Designing a minibinder against a uracil-DNA glycosylase-like protein

The target is a uracil-DNA glycosylase-like domain-containing protein.

Target sequence: MSLQAEIAACRICADKLAHDPRPVATFSSTARLLIIGQAPGSAVHASGIPWDDPSGDRLREWAGIDKATMYDPARVALVPMGFCYPGKGKSGDLPPRPECAPAWHERVLAELPCDRLTLLVGSYAQAYYLPDTRKQTLAERVREFETFLPVFFPLPHPSWRSTLFMRKNPWFEKDVLPVLKRRIAEAIR

Starting binder sequence: MEKDFEKYFKKVLKDNPKKLKKVMKLLKKVGSDPKLVKDRAKQNKEEGPVDEDDIEIALEFLDNDKYSPEEIMLDILGMYYELYINKKKKNK

The predicted pose of the binder on its target:
């Protein structure tokens, strides 16, 4: 049974979710761009299409790629911290299930090329993969992105709040995004 | 804390009674639990300092159908908390 089939059949969180698990992750042995986000939102849970929401539109804009590129598993792996929509709390979507990444990430990443670029989109991915940075803010990690290259590229989560982030941090558009676009173009070449 | 929010929004939205009505309704929904507001303020602080322009922009996003107005409203309350409640405590 392939790793993809094992993930699709995952029921680790079945008794914690208000709905049937629907893992959303895509990857292949040739994908040299890895995007690690939080978890599917309600729209992605309904469609099964990762990043097919307003956040995905913003991420593609930052990355300089279109949907055809993002959804080409030979070039781009989409492997969130939580593969399933975690459900809705009082004030928004719940955080990714903490069981998910420890159960799956090591095995998934072992199937990917070692010489890959990994985008760490948001604080959950960054906390998991950059534990030595726990005293830095997300903005500080993103401003210092060069210290994490060539392996990792930290980014803010591209939610509605990223509008506020970009207005307050003009260096993001001027200094960070051009390097991001260049590194991504190199990775998916 | 809720009375402070009411006074603030009545002041800043005095020329927009339609939006004020929406904001007051959302405030009752999400603004009654101080722990949720404080937790959101902590999350907002991770992305950098907050200023009054951030609240103004977020108020504009309440009319955007792509996003949860309750989620945006809680973000606004967290920003208010950081600017006008938590900042006062730290300046003592």
């Amino acid at each position: 049974m392939s790793l993809q089939a094992e993930i699709a059949a995952c029921r680790i969180c079945a008794d914690k979710l208000a709905h049937d698990p629907r893992p959303v992750a895509t990857f292949s042995s040739t994908a040299r761009l890895l995007i690690i986000g939080q978890a599917p939102g309600s729209a992605v849970h309904a469609s099964g299409i990762p990043w097919d929401d307003p956040s995905g539109d913003r991420l593609r804009e930052w990355a300089g790629i279109d949907k055809a590129t993002m959804y080409d598993p030979a070039r781009v792996a989409l492997v969130p911290m939580g593969f399933c929509y975690p459900g809705k709390g009082k004030s928004g979507d719940l955080p990714p299930r903490p069981e998910c990444a420890p159960a799956w990430h090591e095995r998934v990443l072992a199937e990917l090329p070692c010489d890959r670029l990994t985008l760490l989109v948001g604080s959950y991915a960054q906390a998991y993969y950059l534990p030595d940075t726990r005293k830095q803010t997300l903005a500080e990690r993103v401003r210092e992105f060069e210290t994490f290259l060539p392996v990792f590229f930290p980014l803010p989560h591209p939610s509605w709040r990223s509008t506020l982030f970009m207005r307050k941090n003009p260096w993001f558009e001027k200094d960070v995004l051009p390097v991001l676009k260049r590194r991504i173009a190199e990775a998916i070449r | 804390m809720e009375k402070d929010f009411e006074k603030y929004f009545k002041k800043v939205l005095k020329d927009n009674p339609k939006k004020l009505k929406k904001v007051m309704k959302l405030l009752k929904k999400v603004g009654s639990d101080p722990k949720l507001v404080k937790d959101r303020a902590k999350q907002n602080k991770e992305e950098g300092p907050v200023d009054e322009d951030d609240i103004e922009i977020a108020l504009e996003f309440l009319d955007n159908d792509k996003y949860s107005p309750e989620e945006i409203m809680l973000d606004i309350l967290g920003m208010y908390y950081e600017l006008y409640i938590n900042k006062k405590k730290k300046n003592k």

Every structure and outcome here is a computer prediction, and none has been measured.

1. What does Tyr67Lys do in the loop between binder helices 4 and 5? It is predicted to weaken binding. The tyrosine lies against the target's Pro54 and Trp160, while lysine finds no lasting partner, suggesting that a flexible, charged chain suits these rings poorly. The starting design remains the current lead.

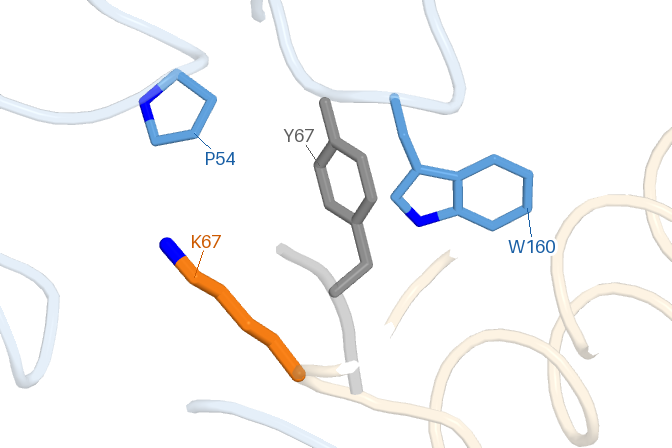
Tyr67Lys beside target Pro54 and Trp160, with the old side chain gray, the new one orange and target residues blue. Each close-up shows one of several predicted models, with close polar atoms joined by dashes; the description keeps to bonds found in a majority of the models.

2. How do Leu36Glu in helix 3 and Gly48Asp in the following loop fare together? Predicted affinity rises, and this design becomes the current lead. Leucine rests on target Lys90, whereas glutamate hydrogen-bonds to the Lys90 backbone and to Ser91. Where glycine had no stable contact, aspartate meets the target's Ala139 and Phe165, forms a salt bridge with Lys168 and hydrogen-bonds to Asn169. Either mutation could supply the gain.

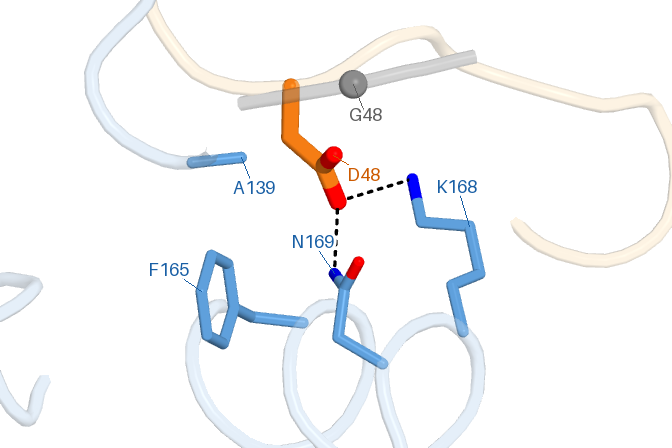
Gly48Asp with target Ala139, Phe165, Lys168 and Asn169.

3. What follows from Asp54Ser in helix 4 with Leu74Val in helix 5? The pair comes out behind in the prediction. Binder Asp54 touches target Leu164 and forms salt bridges with Arg167 and Lys168; serine offers only a hydrogen bond to Lys168. Valine, like leucine, contacts target Ser91, so the missing charge is the likelier cause.

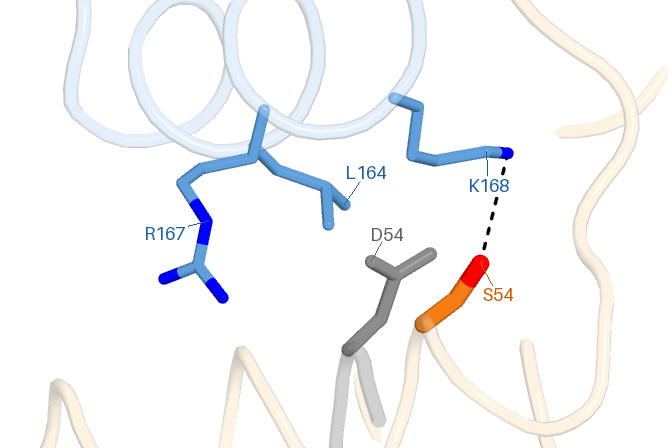
Asp54Ser with target Leu164, Arg167 and Lys168.

4. Suppose the binder takes Glu36Lys, along with Ile72Lys in helix 5? This is expected to reduce affinity. Lys36 touches target Lys90 but loses glutamate's hydrogen bonds, and Lys72 puts a charge where isoleucine met target Trp160. The binder also shifts, giving up its backbone hydrogen bonds to target Leu138, so the cause is hard to place.

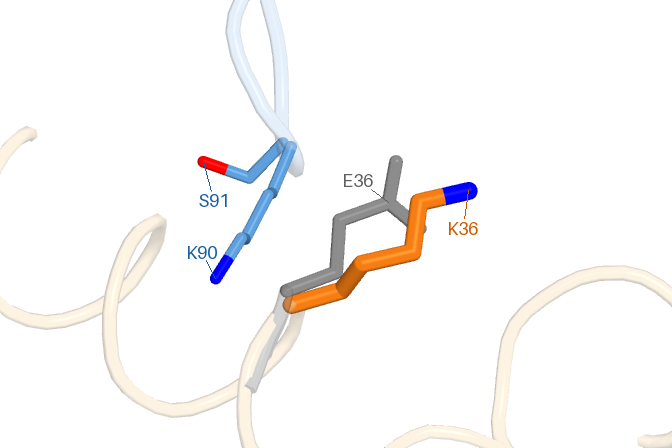
Glu36Lys near target Lys90 and Ser91, with the old binder laid onto the new pose.

5. Does the extra methylene of Asp53Glu in helix 4 matter? The design is superior by the score and becomes the current lead. Glutamate keeps aspartate's salt bridge to target Arg167 and also lies against that residue, so its longer reach may give a closer fit.

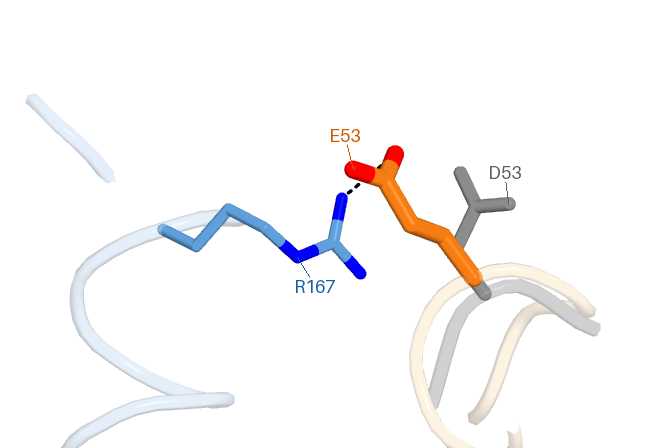
Asp53Glu with target Arg167.

6. What about Val30Gln in helix 2 combined with Ile72Trp? Predicted affinity falls sharply. Position 30 still touches target Ser91 and position 72 still touches Trp160, but binder Glu53 loses Arg167 and binder Glu71 loses Gly92. The bulky tryptophan may disturb the fit, though its effect cannot be separated from the glutamine's.

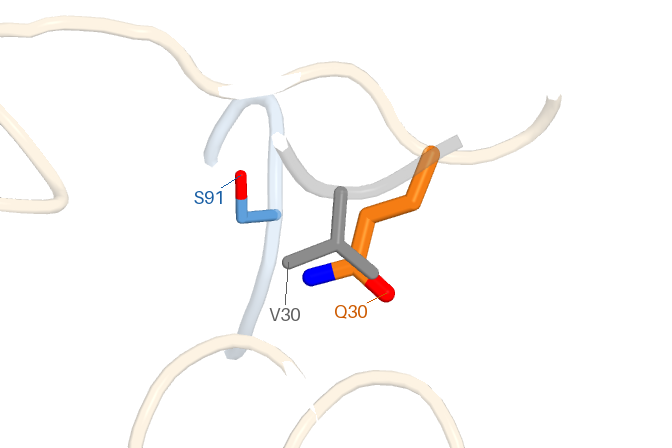
Val30Gln near target Ser91, with the old binder laid onto the new pose.

7. How does the loop before helix 4 respond to Asp51Ser? The mutation is predicted to weaken binding. Aspartate forms a salt bridge with target Arg167, while serine holds no consistent contact. Binder Glu53 also lets go of that arginine, and although binder Glu60 picks it up, this apparently does not compensate.

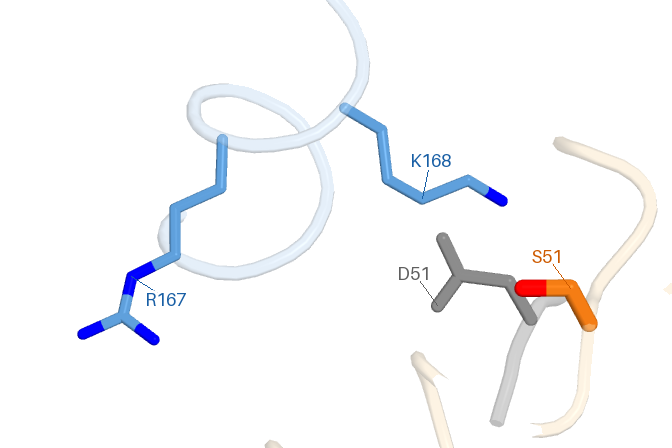
Asp51Ser near target Arg167 and Lys168.

8. What happens with a hydrophobic replacement, Tyr67Leu? It comes out far behind in the prediction. Leucine keeps the contact with target Trp160 but loses Pro54, and binder Glu53 parts from Arg167. Hydrophobicity alone seems insufficient; tyrosine's long, flat side chain may be needed to span the two target residues.

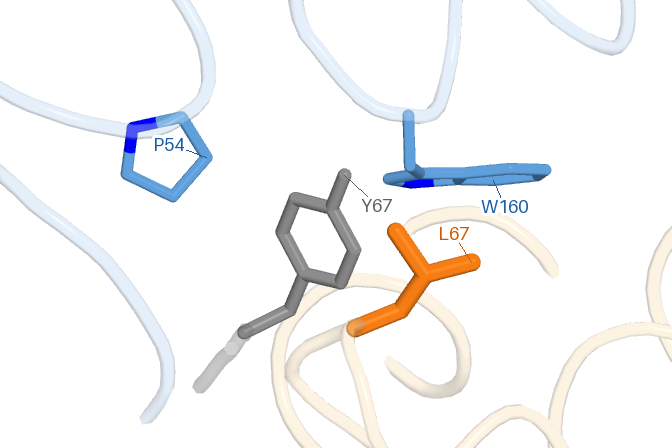
Tyr67Leu with target Pro54 and Trp160.

9. What is the effect of removing a charge from helix 5 with Glu71Asn? Predicted affinity is about unchanged, and the mutation is not kept. Glutamate touches target Gly92 and hydrogen-bonds to the Asp93 backbone, but also sits near that residue's negative charge. Asparagine only grazes this loop, so lost attraction and relieved repulsion may cancel.

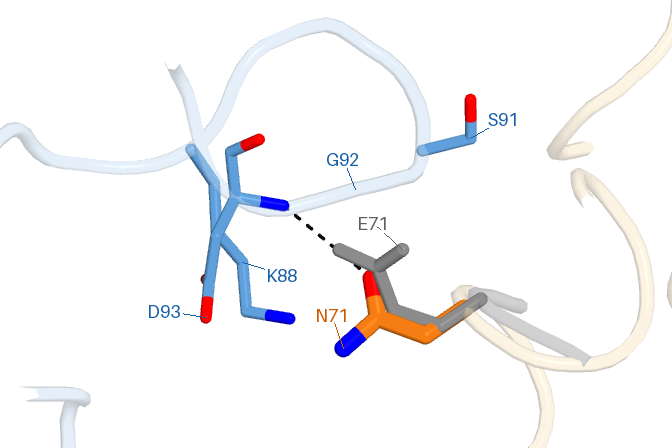
Glu71Asn near target Lys88, Ser91, Gly92 and Asp93.

10. And the neighboring mutation, Glu70His? It comes out level in the prediction, leaving the current lead in place. Both side chains merely brush target Ser91, so there seems little to gain or lose.

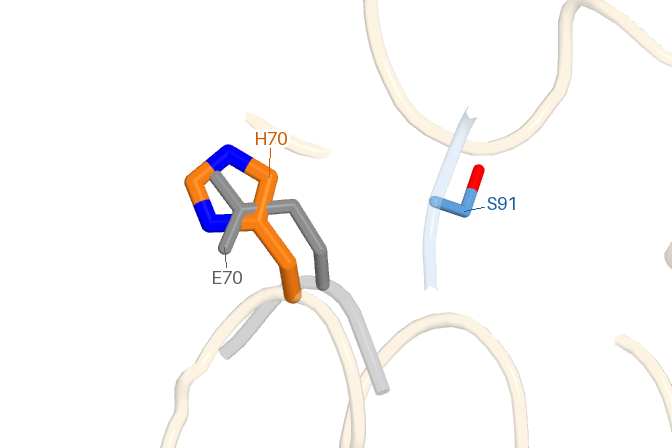
Glu70His near target Ser91.

11. What does Gln43Phe do in helix 3? It is expected to enhance affinity, and this design is now the current lead. Glutamine has no lasting target contact, whereas the phenyl ring settles against the target's Ser123 and Tyr124, plausibly burying surface that had gone unused. Binder Asn44 and Glu47 also gain packing with Arg161 and Ser123, respectively.

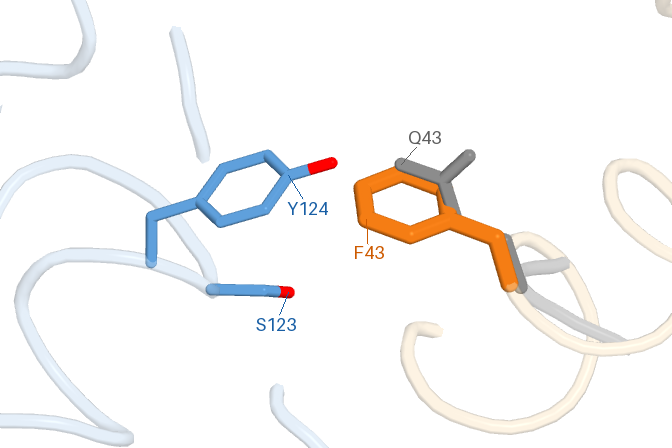
Gln43Phe with target Ser123 and Tyr124.

12. How does Asn44Ile in helix 3 fare alongside Phe61Tyr in helix 4? Together they are predicted to strengthen binding, and both are carried forward. Isoleucine stays against target Arg161 without asparagine's hydrogen bond, and tyrosine keeps phenylalanine's contacts with Trp160 and Thr163. Elsewhere, binder Val30 gains a backbone hydrogen bond to Ser91, while binder Glu47 loses Ser123. These contacts do not clearly explain the gain.

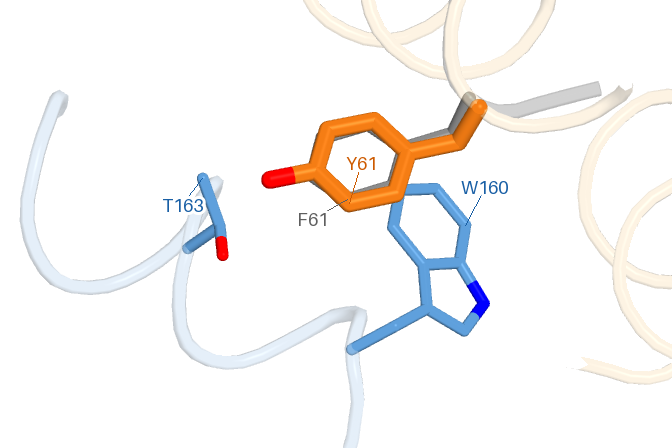
Phe61Tyr with target Trp160 and Thr163.

13. What results from pairing Phe43Tyr with Asp54Ser? The design is markedly inferior by the score. Tyrosine keeps target Tyr124 but trades Ser123 for contact with Arg161 and a hydrogen bond to Gln38. Binder Ser54 retains only Leu164, giving up the salt bridges to Arg167 and Lys168. Both designs containing Asp54Ser fall behind, which casts suspicion on it, although it never appears alone.

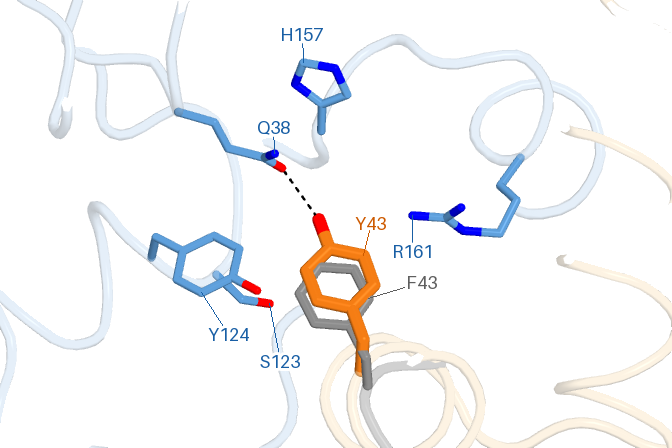
Phe43Tyr among target Gln38, Ser123, Tyr124, His157 and Arg161.

14. What if Tyr67Gly removes that side chain altogether? Predicted affinity falls steeply. The contacts with target Pro54 and Trp160 disappear, and glycine may also loosen the binder's loop. Like lysine and leucine, it fails to reach Pro54, which supports a role for tyrosine in spanning this patch.

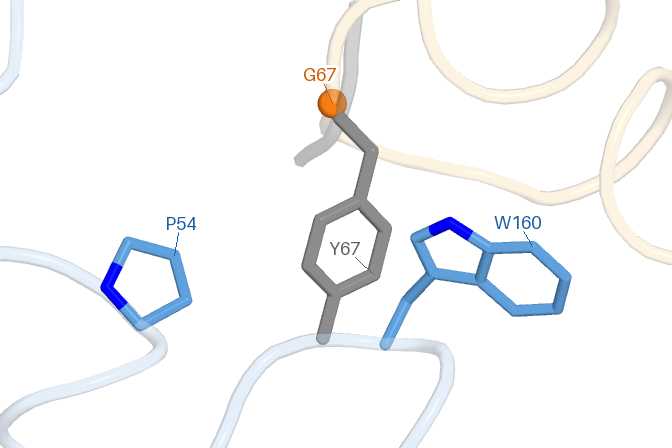
Tyr67Gly near target Pro54 and Trp160.

15. How do Glu36Arg and Leu74Tyr behave together? Expected affinity stays about the same, and neither is kept. Arginine preserves a hydrogen bond to target Ser91 but drops glutamate's other contacts with that loop. Tyrosine leans on Ser91, which leucine only skims in the current lead. The changes may offset each other, or hydrogen bonding may matter more than charge at position 36.

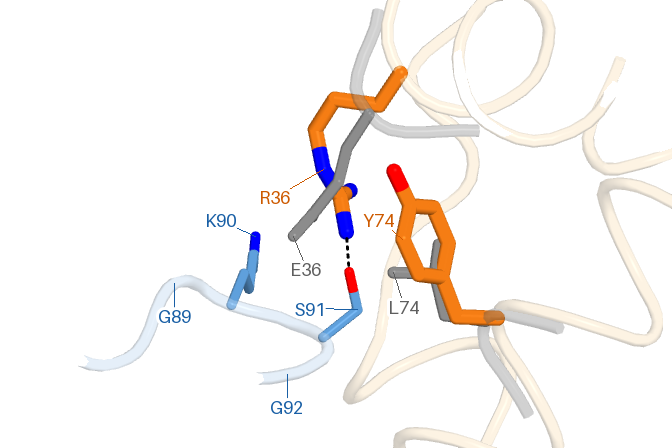
Glu36Arg and Leu74Tyr near target Gly89, Lys90, Ser91 and Gly92.

16. What does the charge reversal Glu53Arg do? The prediction hardly moves, and the current lead stands. Glutamate's salt bridge and packing with target Arg167 vanish, and the new arginine has no regular target partner. The salt bridge therefore looks dispensable here, and the contacts do not fully explain why glutamate earlier outperformed aspartate.

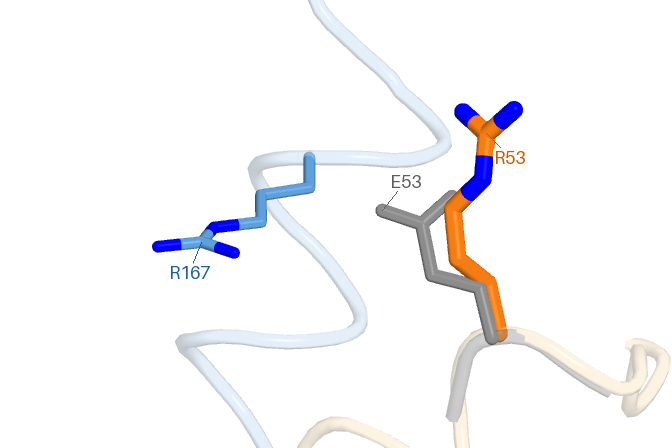
Glu53Arg near target Arg167.

The best design overall is design 12, which carries Leu36Glu, Gln43Phe, Asn44Ile, Gly48Asp, Asp53Glu and Phe61Tyr. It comes out far ahead of the start in the prediction, and its interface is modelled with confidence.

Final binder sequence: MEKDFEKYFKKVLKDNPKKLKKVMKLLKKVGSDPKEVKDRAKFIKEEDPVDEEDIEIALEYLDNDKYSPEEIMLDILGMYYELYINKKKKNK

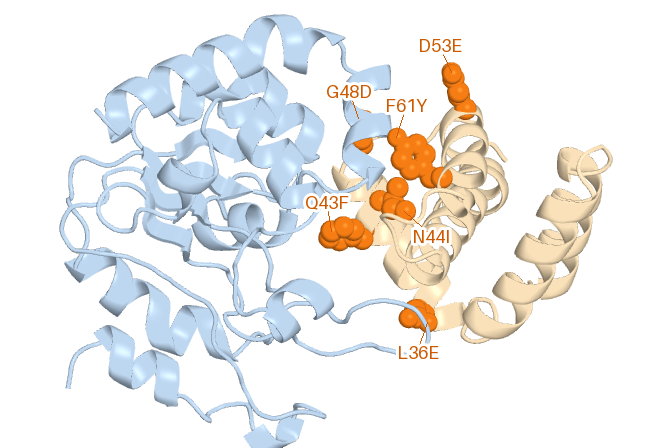
The final complex, with the target pale blue, the binder pale orange and side chains that differ from the start as orange spheres.

The predictions favor a largely nonpolar surface around the target's Trp160 and Leu164, supplied by binder Ile57, Ala58, Tyr61, Tyr67, Ile72 and Met79. Tyr67, which also reaches target Pro54, has the strongest support, since every replacement lowers predicted affinity. Phenylalanine at binder position 43 adds a useful contact with target Ser123 and Tyr124.

Around this core, the predictions favor acidic side chains facing the target's basic ones. Binder Asp48, Asp51 and Asp54 engage Arg167 and Lys168, while binder Glu47 and Asp75 pair with Arg161. Binder Glu36 hydrogen-bonds to the target loop around Ser91, and the backbone of binder residues 46 and 47 bonds to target Leu138. Binder positions 70 and 71 tolerate the changes tried, and position 53 accepts arginine about as well as glutamate.

The changes to avoid are replacing binder Tyr67 and removing the charge of Asp51. On the weaker evidence of paired mutations, the predictions also disfavor serine at binder position 54 and lysine or tryptophan at position 72.